# Nanobody designs against the Rieske domain of a mycobacterial oxygenase

A histidine in a short loop between two strands is the landmark of this site on the Rieske domain of the oxygenase component of 3-ketosteroid-9-alpha-monooxygenase, from Mycobacterium tuberculosis. The binder is a nanobody of 119 residues. All structures and binding outcomes here are computed predictions rather than measurements.

Target sequence: WHCLGVAKDYLEGKPHGVEAFGTKLVVFADSHGDLKVLDGYCRHMGGDLSEGTVKGDEVACPFHDWRWGGDGRCKLVPYARRTPRMARTRSWTTDVRSGLLFV

Starting nanobody: QVQLVESGGGLVQAGGSLRLSCTASGRTSDIYVMAWFRQAPGKEREFLATVWWINDRTYYMDSVKGRFTISRDKGKNTVYLQMDSLKPEDTAVYYCTARTLSNMNKEYWGQGTQVTVSS

Predicted structure:
Amino acid sequence: WHCLGVAKDYLEGKPHGVEAFGTKLVVFADSHGDLKVLDGYCRHMGGDLSEGTVKGDEVACPFHDWRWGGDGRCKLVPYARRTPRMARTRSWTTDVRSGLLFV
Amino acid sequence: QVQLVESGGGLVQAGGSLRLSCTASGRTSDIYVMAWFRQAPGKEREFLATVWWINDRTYYMDSVKGRFTISRDKGKNTVYLQMDSLKPEDTAVYYCTARTLSNMNKEYWGQGTQVTVSS
């Protein structure tokens, strides 16, 4: 497990960027209050998800509003009739211990 | 441990209103989020609304936005769901949930309260 800091700091309802494992990750809280961690860059055009928005259980990329779930799968492309089947990013297993977020 | 008890359900005519309450007891001092769900017969559980204890932010599903209002009373560890303009399709068992900072990995659930909307 790798510590990403104080868990409650991620609960304000927007995505947060954090550096780990030589890359940028994004942390957000879903509508259940559960912390999710994804690779920080949108698979579509490389948009920084930490500059996006949280929409319920998903983080939306700031460039084209592609919606990424906590499982790393693309959930919605707003201008398309369906989501791409191959569109997914890495999701990280999380655990909260002693008020700290781990991946 | 946290226990959640819903109340305020009942029978109401379409177009009417109900206010549900959910009171948390036990180790409640570090609750950071509470939410409402519902489950109609033969359907999956549906998320409705969330209120965050930390910053009072709310979030509503589109199906209930404008008709339902989630609110809270920190002094009583109680969350409310005000349901207006009720429709027969709102008939369901309504559940509240909570999460705590001391155990963010666990989602606590109440036993539910029945809401029935007749035409």

Numbering runs sequentially along each chain, not by an antibody scheme. The histidine is target H32, which meets the nanobody's framework and CDR3. CDR1 and CDR2 reach target L11 and G33, and CDR3 also touches the strand carrying target V96. Each design modifies the working design, the best so far, and is compared with it.

## 1. Y59F and E107R

In CDR2, Y59 rests on target G56, while E107 in CDR3 packs against and hydrogen-bonds to target H32. With both replaced, the nanobody is expected to be a stronger binder, and this becomes the working design.

F59 adds contact with target S31, R107 bonds to the backbone of target H32, and binder R57 gains a bond to the backbone of target L11. Trading an acid for a base may suit a loop flanked by aspartates, though neither replacement is tested alone.

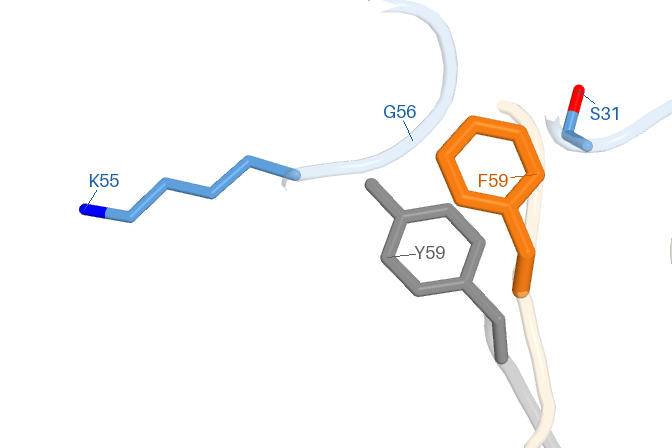
Y59F near target S31, K55 and G56, with the old side chain gray, the new one orange and target residues blue. Dashes in these pictures mark polar contacts in a single prediction; the description keeps to bonds found in a majority of the models.

## 2. W52F and M104N

W52 in CDR2 covers target L11, A29 and G33, and M104 in CDR3 lies against target A7, L11, L35 and V96. Predicted binding is about the same, so the working design stays.

F52 keeps only target G33, and N104 only target V96. Meanwhile, binder L101 and S102 form backbone-to-backbone hydrogen bonds with target G99 and S98, which may offset the lost hydrophobic packing.

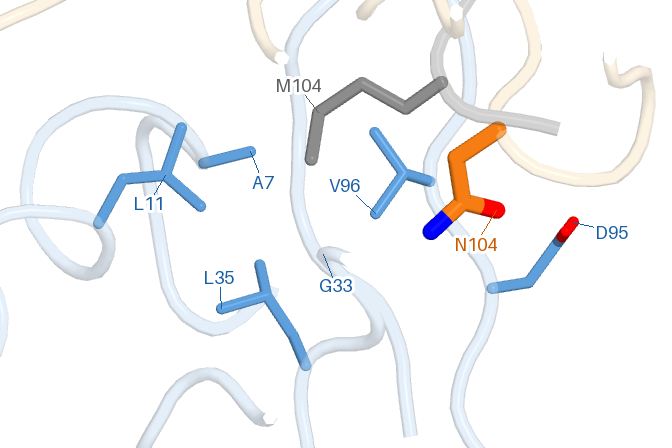
M104N with target A7, L11, G33, L35, D95 and V96.

## 3. Y32R, T50D, N105S and R107V

Y32 in CDR1 packs on target L11 and G33 and bonds to the latter's backbone. T50 in CDR2 and R107 bond to the backbone of target S31 and H32 respectively, while N105 in CDR3 now only grazes target D95 and V96. The result is expected to be a much weaker binder and is dropped.

No reliable pose emerges. Disturbing several bonds to the histidine loop at once is a plausible cause.

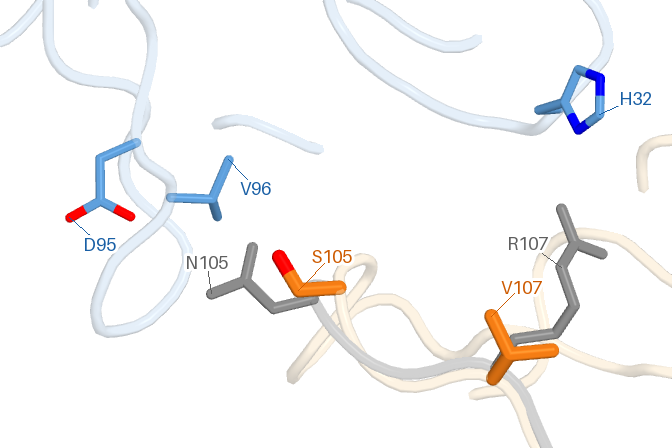
N105S and R107V, overlaid on the earlier pose, with target H32, D95 and V96.

## 4. Y32F, W52L, I54V and F59Y

Binder Y32, W52 and I54 all touch target L11, and F59 lies on target S31 and G56. A much weaker binder is expected from these replacements, and none is kept.

F32 still packs but lacks the hydroxyl to bond to target G33, and L52 hardly reaches the surface. V54 keeps target L11, while Y59 loses target G56. Binder F47, R57 and R107 also lose contacts, suggesting a generally looser fit.

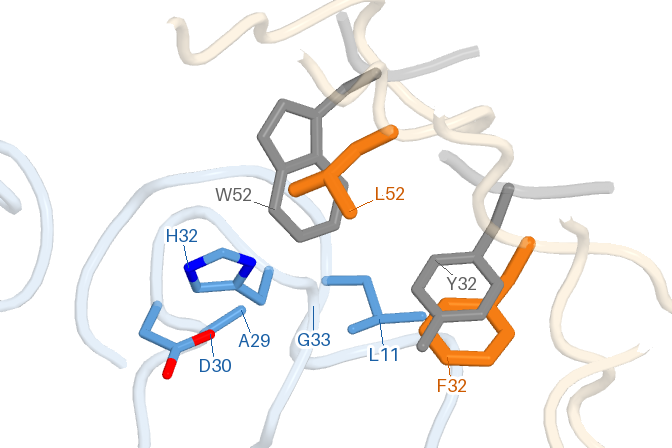
W52L and Y32F with target L11, A29, D30, H32 and G33.

## 5. M104N and K106T

M104 occupies the hydrophobic patch around target L35 and V96, whereas K106 in CDR3 has no stable contact. This pair is expected to make a far weaker binder and is set aside.

The complex cannot be modelled with confidence. Design 2 tolerates M104N, so K106T or the combination may be responsible, but the contacts do not explain it.

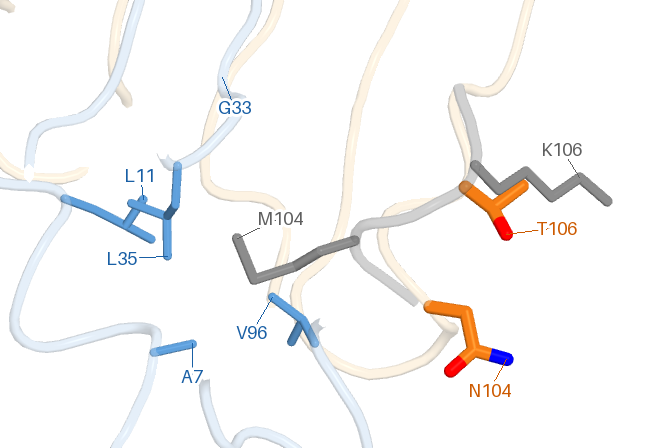
M104N and K106T, overlaid on the earlier pose, with target A7, L11, G33, L35 and V96.

## 6. Y32S, I54F, F59I and R107T

Binder Y32 and I54 share target L11, F59 covers target S31 and G56, and R107 bonds to the backbone of target H32. The working design stands, since this one is expected to be a much weaker binder.

Its placement is uncertain. Serine and threonine may be too short to do the work of tyrosine and arginine, though the other replacements could contribute.

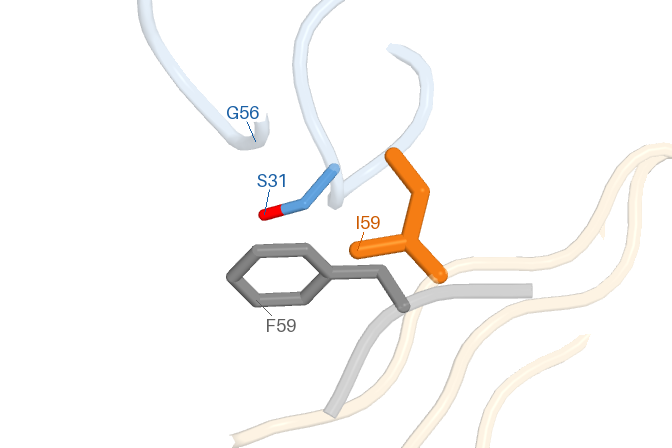
F59I with target S31 and G56.

## 7. T50I and F59D

Both CDR2 positions meet target S31, T50 through a hydrogen bond to its backbone and F59 through packing. The expectation is a far weaker binder, so both replacements are discarded.

There is no dependable pose. Isoleucine may crowd the loop, or aspartate may be repelled by target D57, next to the glycine that F59 touches.

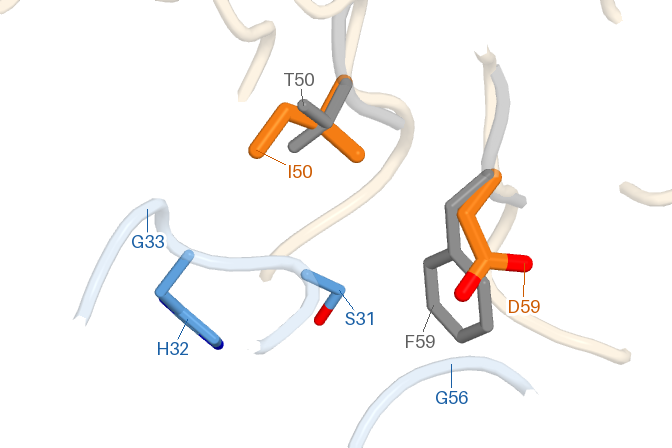
F59D and T50I, overlaid on the earlier pose, with target S31, H32, G33 and G56.

## 8. F59R and L101E

F59 sits against target S31 and G56, and L101 in CDR3 against target K8. The design is expected to be a weaker binder and is not adopted.

R59 keeps that packing and adds a salt bridge to target D57, while E101 still touches target K8. However, binder F47 leaves target S31, and binder R57 shifts its backbone bond from target L11 to G13. An exposed salt bridge may be worth too little to cover these shifts.

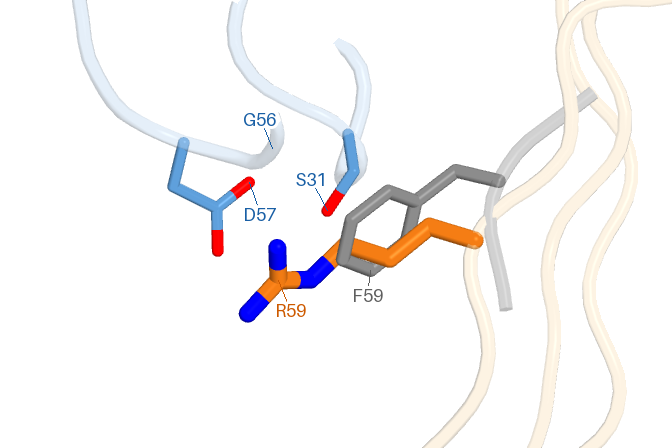
F59R with target S31, G56 and D57.

## 9. T50R, R99K, M104F and R107F

R99 in CDR3 forms a salt bridge with target D34 and, like R107, bonds to the backbone of target H32. T50 bonds to target S31, and M104 packs around target V96. Together the replacements are expected to give a much weaker binder, and they are dropped.

No pose is trustworthy. Bulkier side chains at binder positions 50 and 104 may not fit, and both arginines holding the histidine loop are gone.

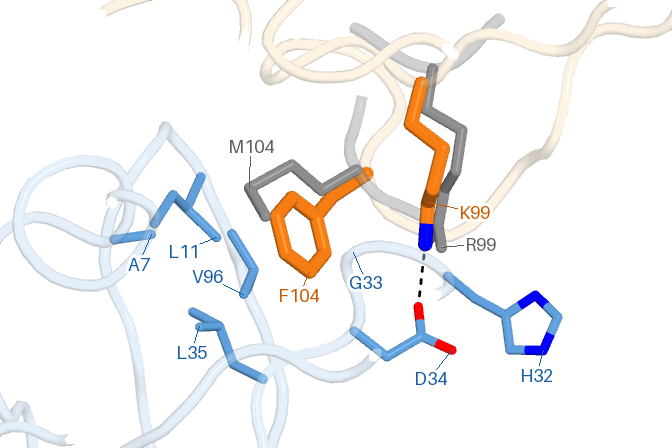
M104F and R99K with target A7, L11, H32, G33, D34, L35 and V96.

## 10. I54V, N55G, N105Y and R107G

In CDR2, I54 touches target L11 and N55 bonds to the backbone of target E12. N105 skims target D95 and V96, and R107 bonds to target H32. This nanobody is expected to be a far weaker binder and goes no further.

Its pose is unresolved. The glycines remove hydrogen-bonding side chains and may also make the loops too flexible.

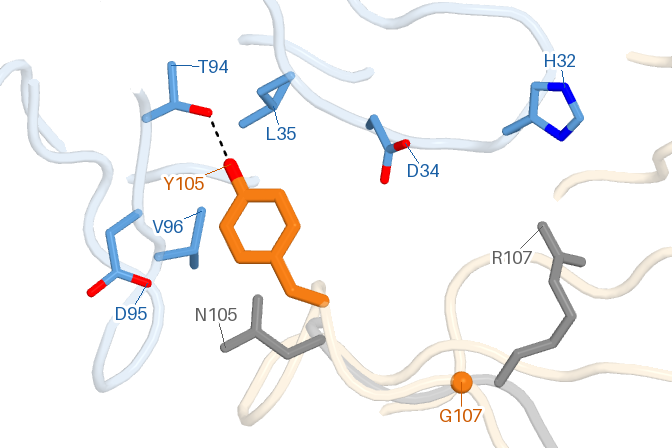
N105Y and R107G with target H32, D34, L35, T94, D95 and V96.

## 11. M104N and N105S

M104 packs on target A7, L11, L35 and V96, while N105 makes only slight contact. Here a stronger binder is expected, and it becomes the working design.

N104 hydrogen-bonds to the backbone of target V96 through both its side chain and its own backbone. Binder S105 and N103 bond to target R97. Binder L101 leaves target K8, and it and S102 pair with the backbone of target G99 and S98.

As in design 2, asparagine seems to let CDR3 lie along the target strand. Design 5 shows that it is not sufficient in every context.

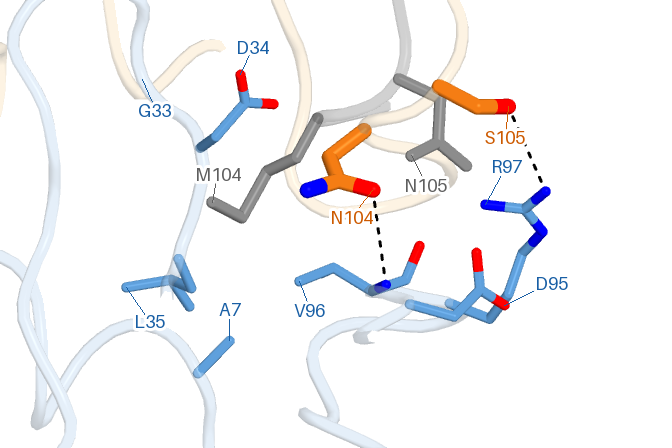
M104N and N105S with target A7, G33, D34, L35, D95, V96 and R97.

## 12. T50P, W52F, F59Q and N103R

T50 bonds to target S31, W52 covers target L11, A29 and G33, F59 touches target S31 and G56, and N103 in CDR3 bonds to target R97. The combination is expected to be a stronger binder and takes over as the working design.

P50, F52 and Q59 all pack on target S31, with F52 keeping target G33 and Q59 target G56. R103 lies against target R97 despite their like charges, and binder S105 loses its bond there. A closer fit around the serine may outweigh the lost hydrogen bonds, but no replacement can be credited individually.

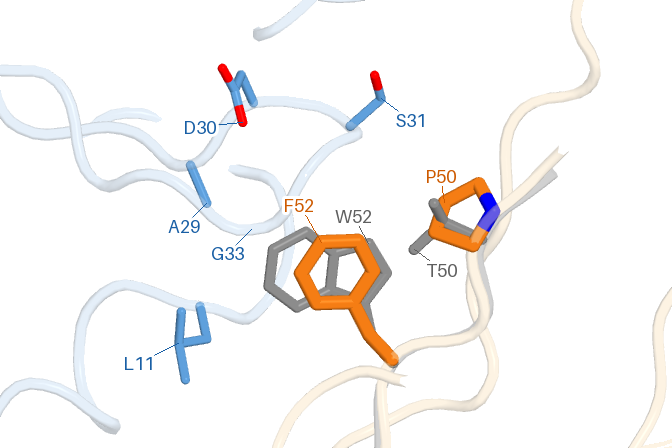
W52F and T50P with target L11, A29, D30, S31 and G33.

## 13. F52P and N104D

F52 packs on target S31 and G33, and N104 bonds to the backbone of target V96. A far weaker binder is expected, leaving the working design unchanged.

The prediction settles on no pose. Proline removes the aromatic ring, and aspartate cannot donate a side-chain hydrogen bond as asparagine can, so either could be the cause.

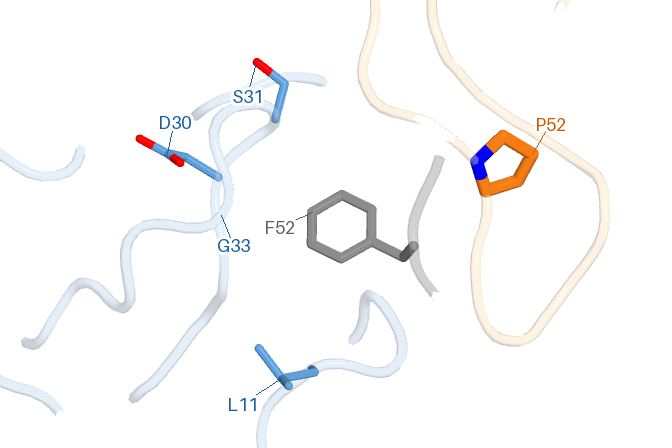
F52P, overlaid on the earlier pose, with target L11, D30, S31 and G33.

## 14. V33T and F52K

Binder V33 in CDR1 only brushes target H32 and G33, while F52 rests on target S31 and G33. This design is expected to be a much weaker binder and is not kept.

No convincing complex appears. Lysine is the more drastic replacement and may be a poor substitute for a flat ring against the loop.

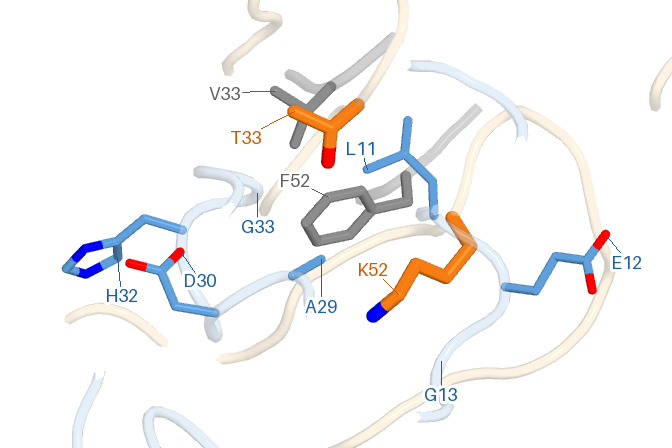
F52K and V33T with target L11, E12, G13, A29, D30, H32 and G33.

## 15. R57D and R99D

Binder R57 in CDR2 bonds to the backbone of target L11 and E12, while binder R99 holds target H32 and D34. Reversing both charges is expected to yield a far weaker binder, so the arginines stay.

The pose becomes uncertain. The aspartates cannot donate those hydrogen bonds and would probably be repelled by target E12 and D34.

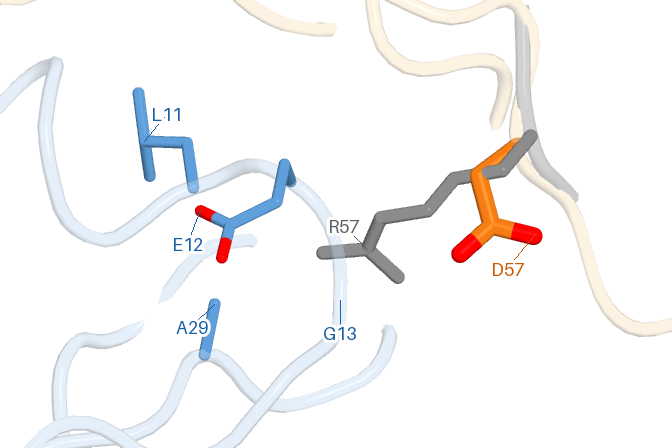
R57D, overlaid on the earlier pose, with target L11, E12, G13 and A29.

## 16. L101G and S102V

Binder L101 and S102 pair through their backbones with target G99 and S98. The outcome is expected to be a much weaker binder, and both replacements are dropped.

No reliable pose is found. Backbone bonds depend on loop shape, which flexible glycine or branched valine may disturb.

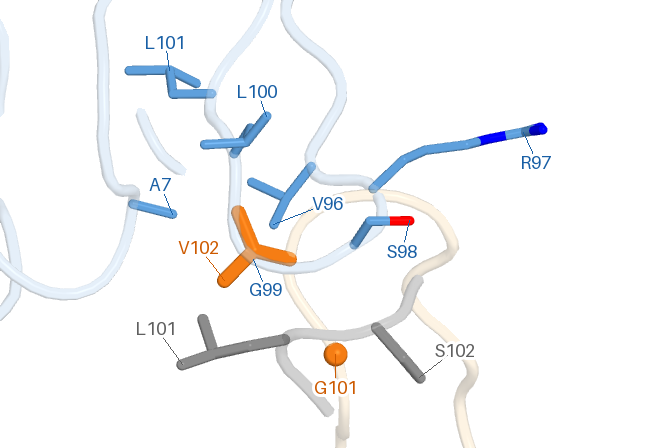
S102V and L101G, overlaid on the earlier pose, with target A7, V96, R97, S98, G99, L100 and L101.

## 17. F52R, I54F, S102T and N104Q

F52 meets target S31 and G33, I54 touches target L11 and E12, and S102 and N104 bond to target S98 and V96. Again the working design stands, as this one is expected to be a far weaker binder.

It cannot be placed confidently. With both CDR2 packing and CDR3 pairing open to disruption, the cause cannot be singled out.

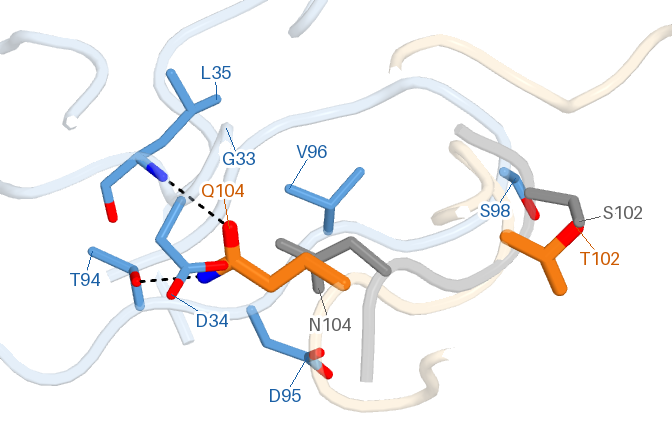
N104Q and S102T with target G33, D34, L35, T94, D95, V96 and S98.

## 18. Q59Y, R99K, R103D and N104M

Q59 lies on target S31 and G56, R99 holds target H32 and D34, R103 sits against target R97, and N104 bonds to target V96. This set is expected to give a weaker binder and is not adopted.

Y59 keeps its packing. K99 keeps the salt bridge but loses target H32, to which binder R107 now bonds. D103 finds no stable contact despite its complementary charge. M104 returns to the hydrophobic patch, and the backbone pairing of binder L101 and S102 disappears, supporting the inference that methionine holds CDR3 out of that arrangement.

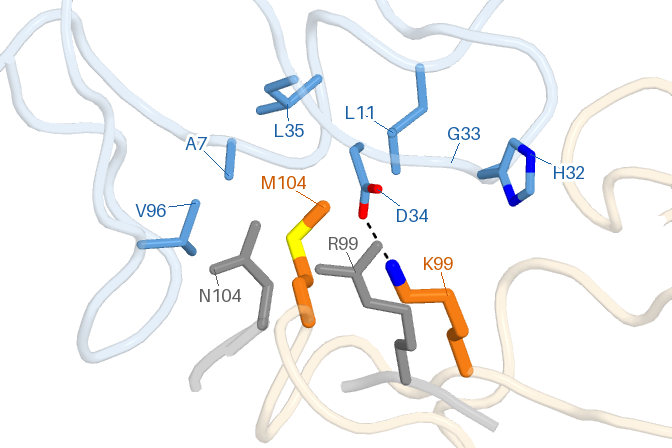
N104M and R99K with target A7, L11, H32, G33, D34, L35 and V96.

## The final design and what the target wants

Design 12 is the best overall. It is expected to be a much stronger binder than the starting nanobody, and its interface is predicted with confidence. It carries T50P, W52F, Y59Q, N103R, M104N, N105S and E107R.

Final nanobody: QVQLVESGGGLVQAGGSLRLSCTASGRTSDIYVMAWFRQAPGKEREFLAPVFWINDRTQYMDSVKGRFTISRDKGKNTVYLQMDSLKPEDTAVYYCTARTLSRNSKRYWGQGTQVTVSS

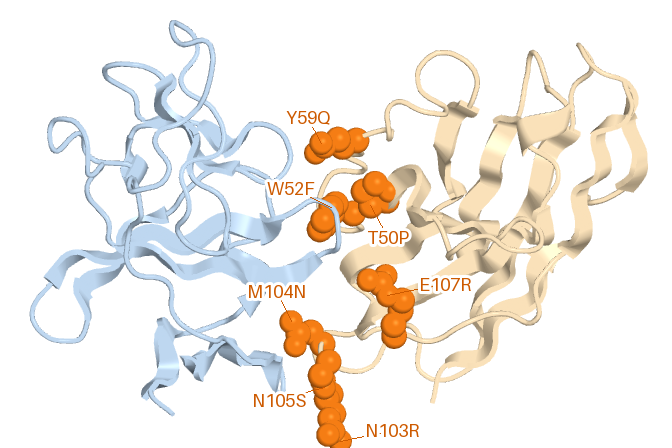
The whole final complex, with the target pale blue, the binder pale orange and side chains that differ from the start as orange spheres.

The predictions favor a binder that packs around the target's histidine loop and hydrogen-bonds to exposed backbone. Because replacements come in groups, preferences at single positions remain inferences.

At target S31 to D34, they favor close packing from binder F47, P50 and Q59, an aromatic ring at position 52, a tyrosine at 32 that bonds to target G33, and an arginine at 99 that reaches both target H32 and D34. Binder R107 is worth retaining, though it has no steady contact in the final model. At target L11 to G13, they favor the hydrophobic binder I54 and the hydrogen-bond donors N55 and R57. Along target V96 to G99, they favor backbone pairing by binder L101, S102 and N104, with the small polar asparagine accompanied by S105.

The predictions disfavor non-aromatic residues at binder position 52, acids in place of binder R57 and R99, and replacements likely to reshape CDR3. Charge matching alone is a poor guide, since the designs with a new salt bridge to target D57 or an acid in place of the arginine beside target R97 are both expected to be weaker binders.